Engineer: How does a small binder grip a helical surface where charged and polar side chains surround a few greasy ones? The target is a lysozyme inhibitor LprI family protein from Methylophaga.

Its sequence is: MSVRGLFIILLCVSTTVSARDDCHHSETTVAMNQCLEQAFDKAETSMQRYLSASLKRYENNDEVFNSIHSAQHAWQRYRKHHCESLYSIWIEGTIRGPLTWRCLITETQKRRHQLWDSYLRFMDNSKPVLPEPQRP

The starting 80-residue minibinder is: EEEEEEIEAEIERLVDKYLKAYLAAEDDDDDEEEQIKNLAQVILNAFFADNGFEFDFETEDEEVINLLEFIIDLIKERLQ

Folding the sequences together gives this model.
Amino acid sequence: MSVRGLFIILLCVSTTVSARDDCHHSETTVAMNQCLEQAFDKAETSMQRYLSASLKRYENNDEVFNSIHSAQHAWQRYRKHHCESLYSIWIEGTIRGPLTWRCLITETQKRRHQLWDSYLRFMDNSKPVLPEPQRP
Amino acid sequence: EEEEEEIEAEIERLVDKYLKAYLAAEDDDDDEEEQIKNLAQVILNAFFADNGFEFDFETEDEEVINLLEFIIDLIKERLQ
Repeated sequence: MSVRGLFIILLCVSTTVSARDDCHHSETTVAMNQCLEQAFDKAETSMQRYLSASLKRYENNDEVFNSIHSAQHAWQRYRKHHCESLYSIWIEGTIRGPLTWRCLITETQKRRHQLWDSYLRFMDNSKPVLPEPQRP
Repeated sequence: EEEEEEIEAEIERLVDKYLKAYLAAEDDDDDEEEQIKNLAQVILNAFFADNGFEFDFETEDEEVINLLEFIIDLIKERLQ
């Protein structure tokens, strides 16, 4: 018995988790970048909604309240540097803008879900403070 | 007039509480302007939640924008 080697389609597809956006139909890079910027603004506003609810829930617990602020500050620095590194990889090319915007959107949507999972659920699985947000 | 003063006082208390917690965070060599805008939005959301509004604001109402700018100005004043 011999095992025939098939091409193992090793989808090391880097599962670059695609940001959720509706900008795939833009016809130019300029139009795509404008669409993605608006999608980022929406993602940021939505994440801030979950942050605000998290801080409000723990407003009378100084240790947790302060820790949420510290964690958010550190996360924002991480997002900035991580997505800037991707921008720097693409010294020239029209893909540089869209990749950077999608990095920002993806990381922001991930943080939104982390905030929900960490702070806005109840141990008894009752209705959370806010609905589970869509993952990127 | 009296209602407006009460609103401003409530916002000042929120600014003081949230800014104190923000400043207790380590490492302040980040983009301060962007951080101030983000903190102001969080404070505005807390104010609306305290007054029975939902946490999801997508309005471009002029009065909402003015309130956000008031919060930003208070934060900047406190940081001087």

Analyst: Burying polar groups costs hydration, so a binder must offer them partners while also fitting the surface. All structures and outcomes here are computed predictions, plausible but untested by experiment.

Engineer: Say we put K17→H + N38→Q into the binder's first and second helices. Is a gain, a loss or no real change in binding predicted?

Analyst: The start has no reliable pose, so neither old residue has assignable contacts. No real change is predicted. The variant also fails to settle, and the start stays.

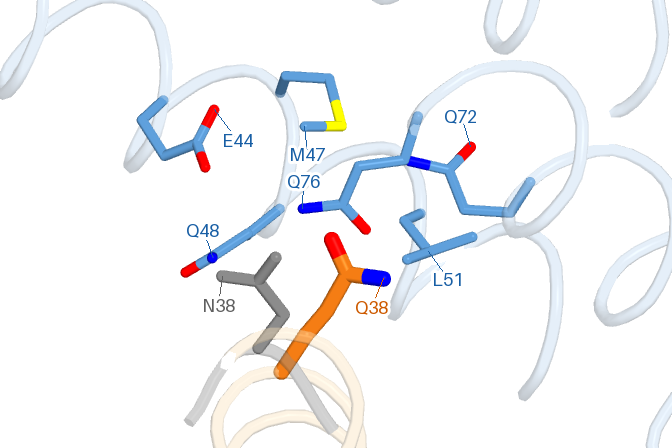
Binder N38→Q near target Q48, L51 and Q76, with the old side chain gray, the new one orange and target residues blue. Here and below, any dashes link polar atoms that lie close in one sampled model; the description keeps to bonds found in a majority of the models.

Engineer: What would you expect D27→S, in a binder loop with no defined contacts, to do to binding?

Analyst: Probably nothing. The pose remains uncertain, and D27 stays.

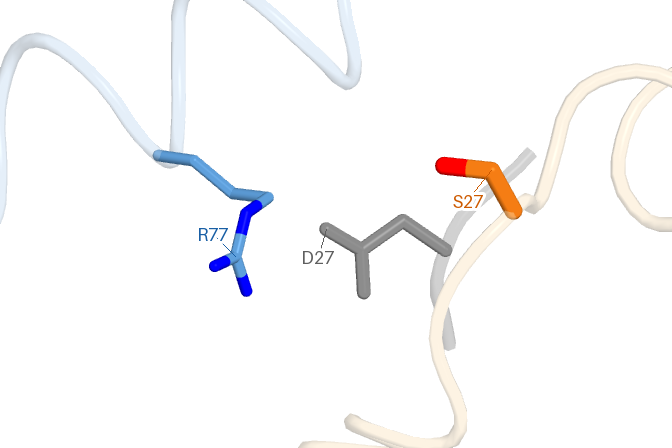
Binder D27→S beside target R77.

Engineer: Does K17→R + E26→A, at helix and loop positions likewise without defined partners, leave binding intact?

Analyst: Yes, and predicted binding improves, making this the best design so far. Binder R17 forms a salt bridge with target D62, hydrogen-bonds to the backbone of E59 and rests on F65. Binder A26 grazes target H73. Arginine's broad, charged tip may anchor the pose, but neither mutation is tested alone.

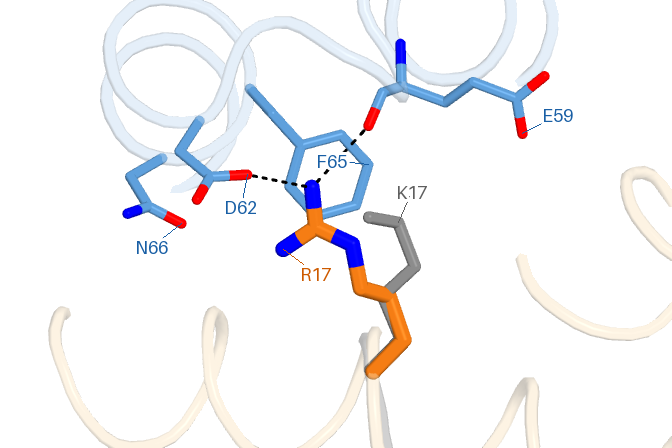
Binder K17→R among target E59, D62 and F65.

Engineer: In helix 2, binder Q35 hydrogen-bonds to target Q76, and V42 lies against target L51. Does Q35→E + V42→F outperform the best design so far?

Analyst: No, it is predicted to underperform badly and is dropped. No dependable pose remains. Phenylalanine may be too bulky here, though the added charge could also matter.

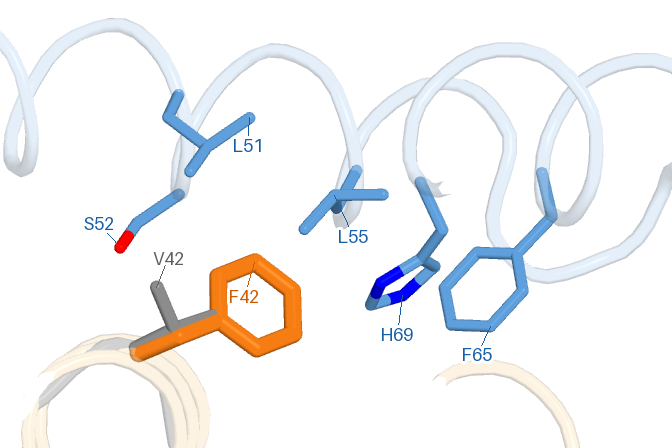
Binder V42→F laid onto the earlier pose, near target L51, S52 and L55.

Engineer: Binder N38 hydrogen-bonds to target Q48, and loop residue F55 brushes target R49. Does N38→D + F55→Y hold on as well as before?

Analyst: Yes, just as well in the prediction, so neither is adopted. Binder D38 keeps the bond but sits near the negative target E44, while Y55 leans on target R49 and A53.

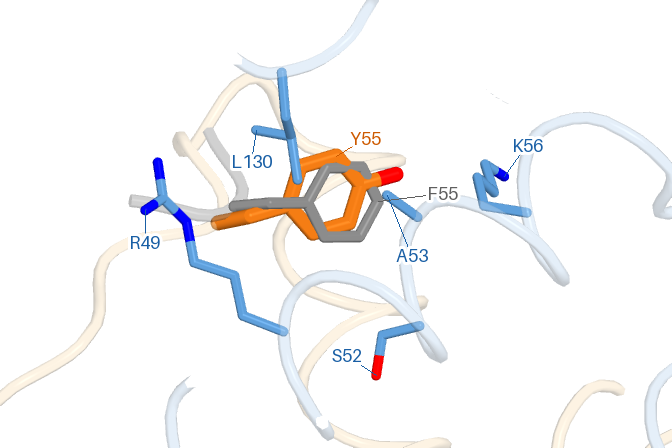
Binder F55→Y near target R49 and A53.

Engineer: Say we introduce E58→S, where the binder's loop skims target T45. Gain, loss or no real change?

Analyst: No real change in modelled binding. Serine finds no lasting partner, suggesting that the glancing contact matters little. E58 stays.

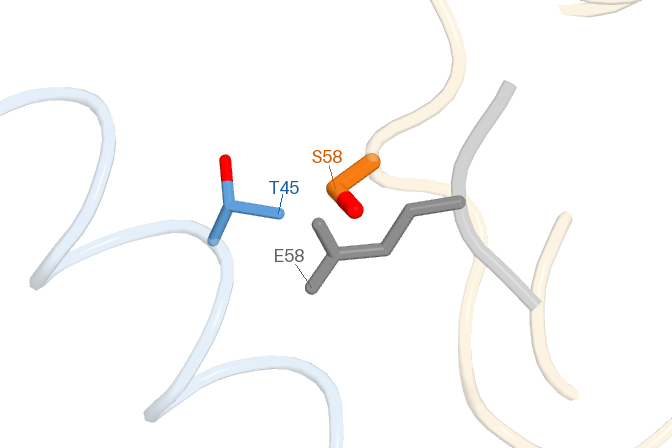
Binder E58→S beside target T45.

Engineer: What would you expect from Q35→N + F55→Y, given their respective hydrogen bond to target Q76 and light touch on target R49?

Analyst: Probably no change in binding, and neither is kept. The shorter amide still reaches target Q76. This time binder Y55 has no stable contact, so its earlier packing looks unreliable.

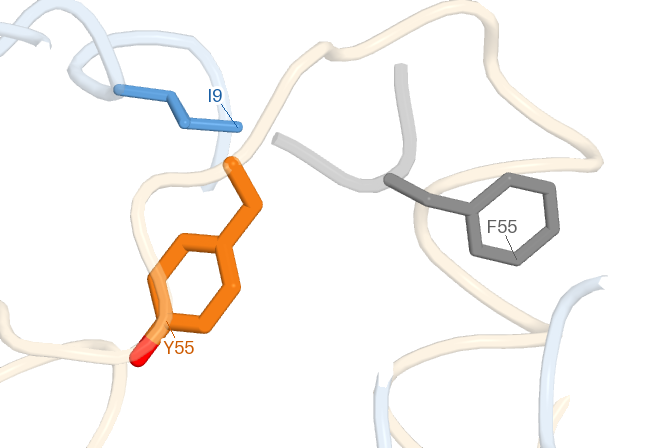
Binder F55→Y near target I9, with the old binder laid onto the new pose.

Engineer: Does N38→D alone, replacing the amide bonded to target Q48, leave binding intact?

Analyst: Yes, predicted binding is essentially untouched, and N38 stays. Aspartate bonds to target Q48 and Q76 but lies near E44. Binder D27 and E34 lose their respective contacts with target R77 and R79. Gains and losses may cancel.

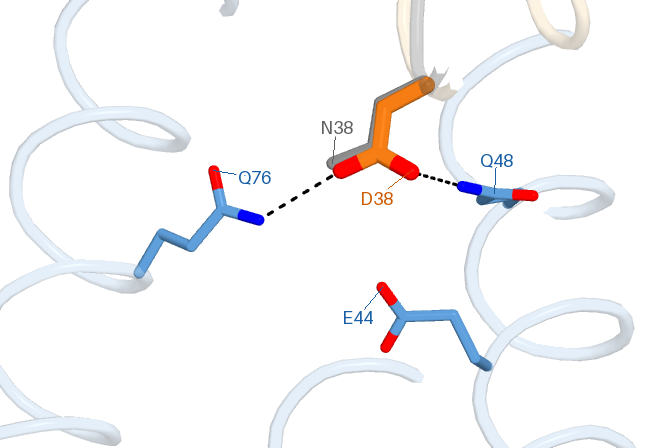
Binder N38→D near target E44, Q48 and Q76, with the old binder laid onto the new pose.

Engineer: Binder loop residue D30 bonds to and rests on target H73, while L39 in helix 2 grazes target H69. Does D30→G + L39→I outperform the best design so far?

Analyst: No, they are predicted to perform alike, so both mutations are dropped. Glycine loses the contact, isoleucine still only grazes, and the pose shifts. Binder A25 gains packing on target H69 as other contacts lapse, perhaps compensating.

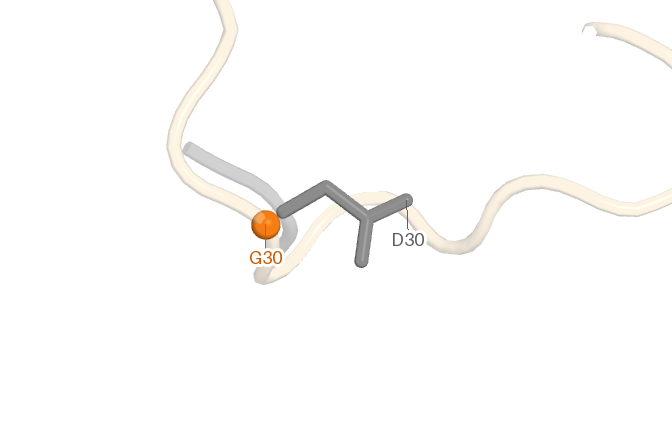
Binder D30→G, with the old binder laid onto the new pose and no target residue close enough to draw.

Engineer: Binder Y22, in helix 1, just reaches target H69. Does Y22→D hold on as well as before?

Analyst: Yes, and even better by prediction, so it is carried forward. Aspartate hydrogen-bonds to target H69 and H73 and packs against H69. The pose shifts, and binder Q35 also bonds to target H73, though some other contacts go. A short acceptor seems to suit these histidines better than a large ring.

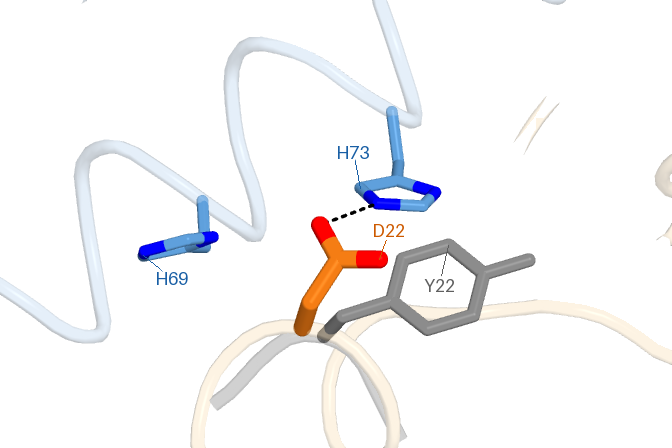
Binder Y22→D beside target H69 and H73.

Engineer: Neighbouring binder A21 sits against target F65 and H69. Say we make A21→R: gain, loss or no real change?

Analyst: A large predicted loss, so A21 stays. Binder R21 keeps that packing and pairs with target D62, but the pose shifts and binder R17 loses both its salt bridge to D62 and its packing on F65. The long side chain probably displaces an existing anchor.

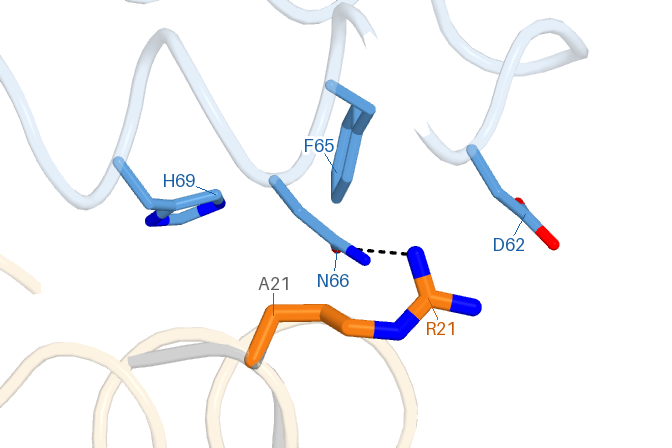
Binder A21→R among target D62, F65 and H69, with the old binder laid onto the new pose.

Engineer: Binder N45, in helix 2, touches and hydrogen-bonds to target S52. What would you expect N45→I to do to binding?

Analyst: Probably nothing, and it is not kept. Isoleucine lies against target Q48 and S52, while the binder backbone at V42 and A46 bonds to that serine, apparently an even trade.

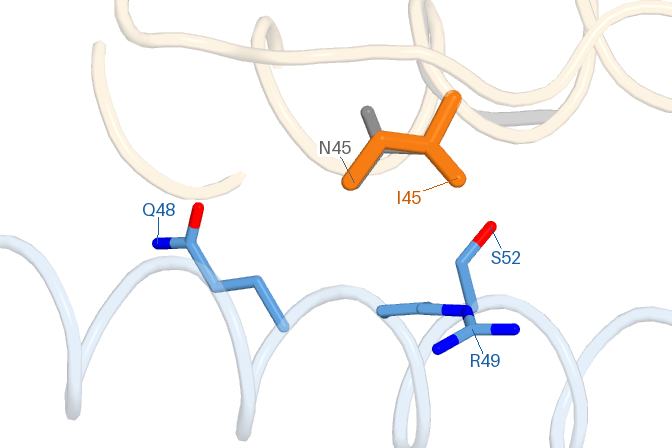
Binder N45→I near target Q48 and S52, with the old binder laid onto the new pose.

Engineer: Binder A46, next along, has no persistent target contact. Does A46→V leave binding intact?

Analyst: Yes, and predicted binding improves greatly, giving a new best design so far. Valine meets target S52, and binder Q41, V42 and A49 gain packing on target Q48, S52 and K56 respectively. A little extra bulk probably fills a gap and seats the helix.

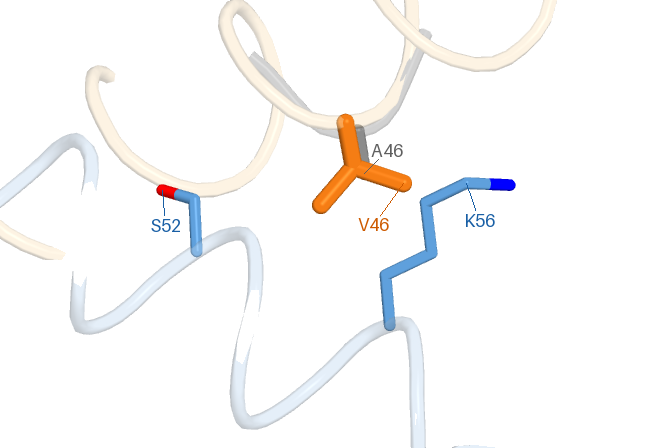
Binder A46→V beside target S52 and K56.

Engineer: Binder Y18, in helix 1, nestles against target L55, E59 and F65 and hydrogen-bonds to E59. Binder loop residue E54 skims target R49 and L130. Does Y18→R + E54→D outperform the best design so far?

Analyst: No, its computed binding is far worse, and it is discarded. The binder docks differently, with R18 at target S26 and E27, and D54 paired with target R20. Losing the ring on the greasy patch is a likely cause, though the mutations are not separated.

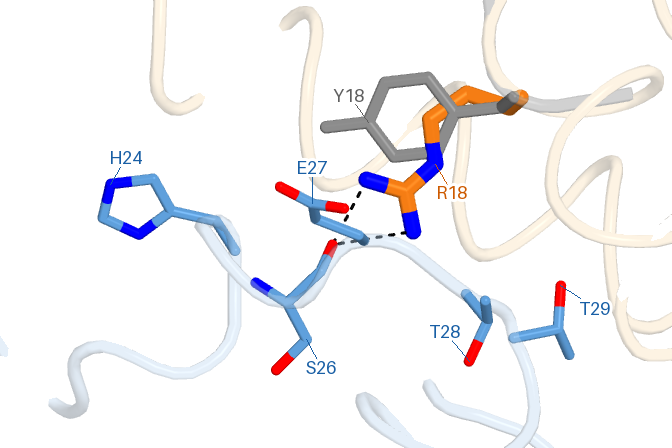
Binder Y18→R near target S26 and E27, with the old binder laid onto the new pose.

Engineer: Binder K76, in helix 3, has no regular target partner. Does K76→R hold on as well as before?

Analyst: Yes, just as well in the model. Arginine finds no partner either, which probably explains it, and K76 stays. Elsewhere, binder D50 comes near the like-charged target E59.

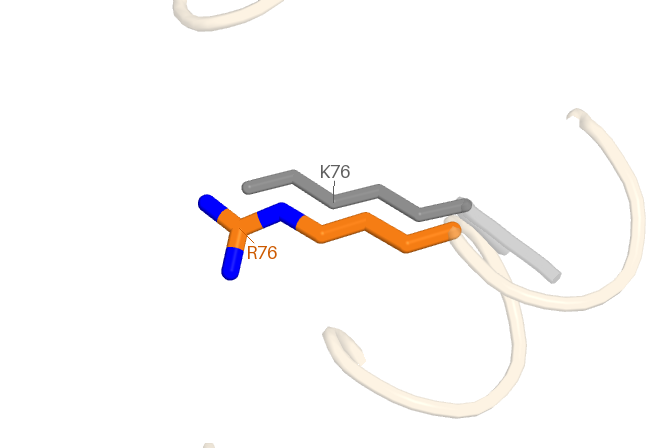
Binder K76→R, with no target residue close enough to draw.

Engineer: Binder D50, in helix 2, forms a salt bridge with target K56, while binder E58 now touches nothing consistently. Say we make D50→N + E58→D: gain, loss or no real change?

Analyst: A predicted gain, and both are kept. Binder N50 hydrogen-bonds to target K56, and binder D58 has no lasting contact. The neutral amide may ease repulsion from target E59, but neither mutation can take sole credit.

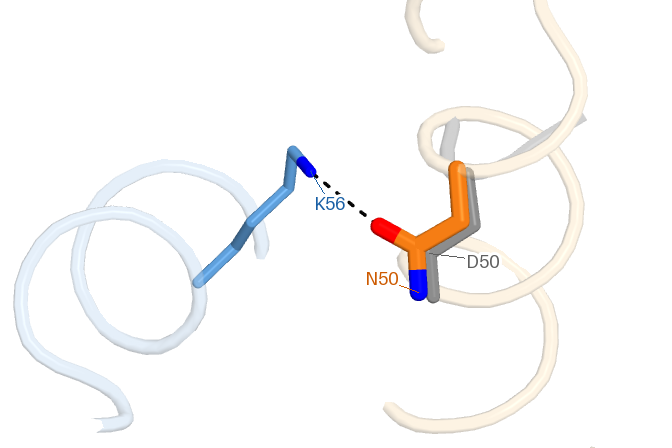
Binder D50→N beside target K56.

Engineer: Which design is best overall?

Analyst: The one carrying K17→R + Y22→D + E26→A + A46→V + D50→N + E58→D. It has a confidently modelled interface and is predicted to bind far better than the start.

Its sequence is: EEEEEEIEAEIERLVDRYLKADLAAADDDDDEEEQIKNLAQVILNVFFANNGFEFDFDTEDEEVINLLEFIIDLIKERLQ

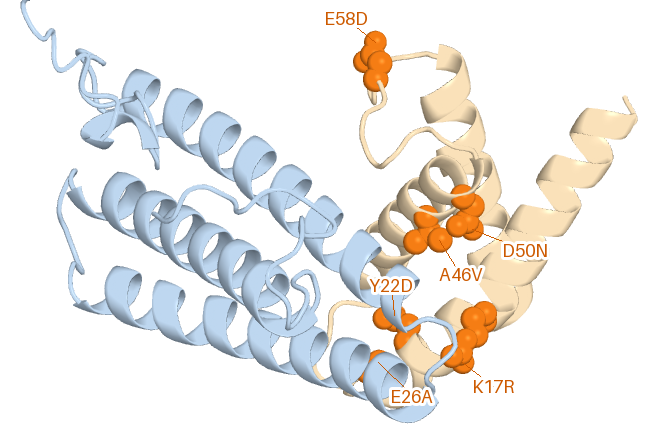
The whole complex, with the target pale blue, the binder pale orange and side chains that differ from the start as orange spheres.

Engineer: What does this target want from a binder?

Analyst: The predictions favor two closely fitted helices. On the first, they favor arginine at 17 for target D62, tyrosine at 18 against target L55 and F65, a small residue at 21, and a short acceptor at 22 for target H69 and H73.

On the second, they favor modest hydrophobic side chains at 42 and 46, covering target L51, S52 and K56. The valine at 46 gives the clearest single gain. Amides at 35, 38, 45 and 50 supply hydrogen bonds, though the first three tolerate some substitution.

They argue against arginine at 21 and, less certainly because those mutations come in pairs, against a large ring at 42 or losing the ring at 18. Extra contacts alone are a poor guide, since a new salt bridge can come at the expense of an existing one.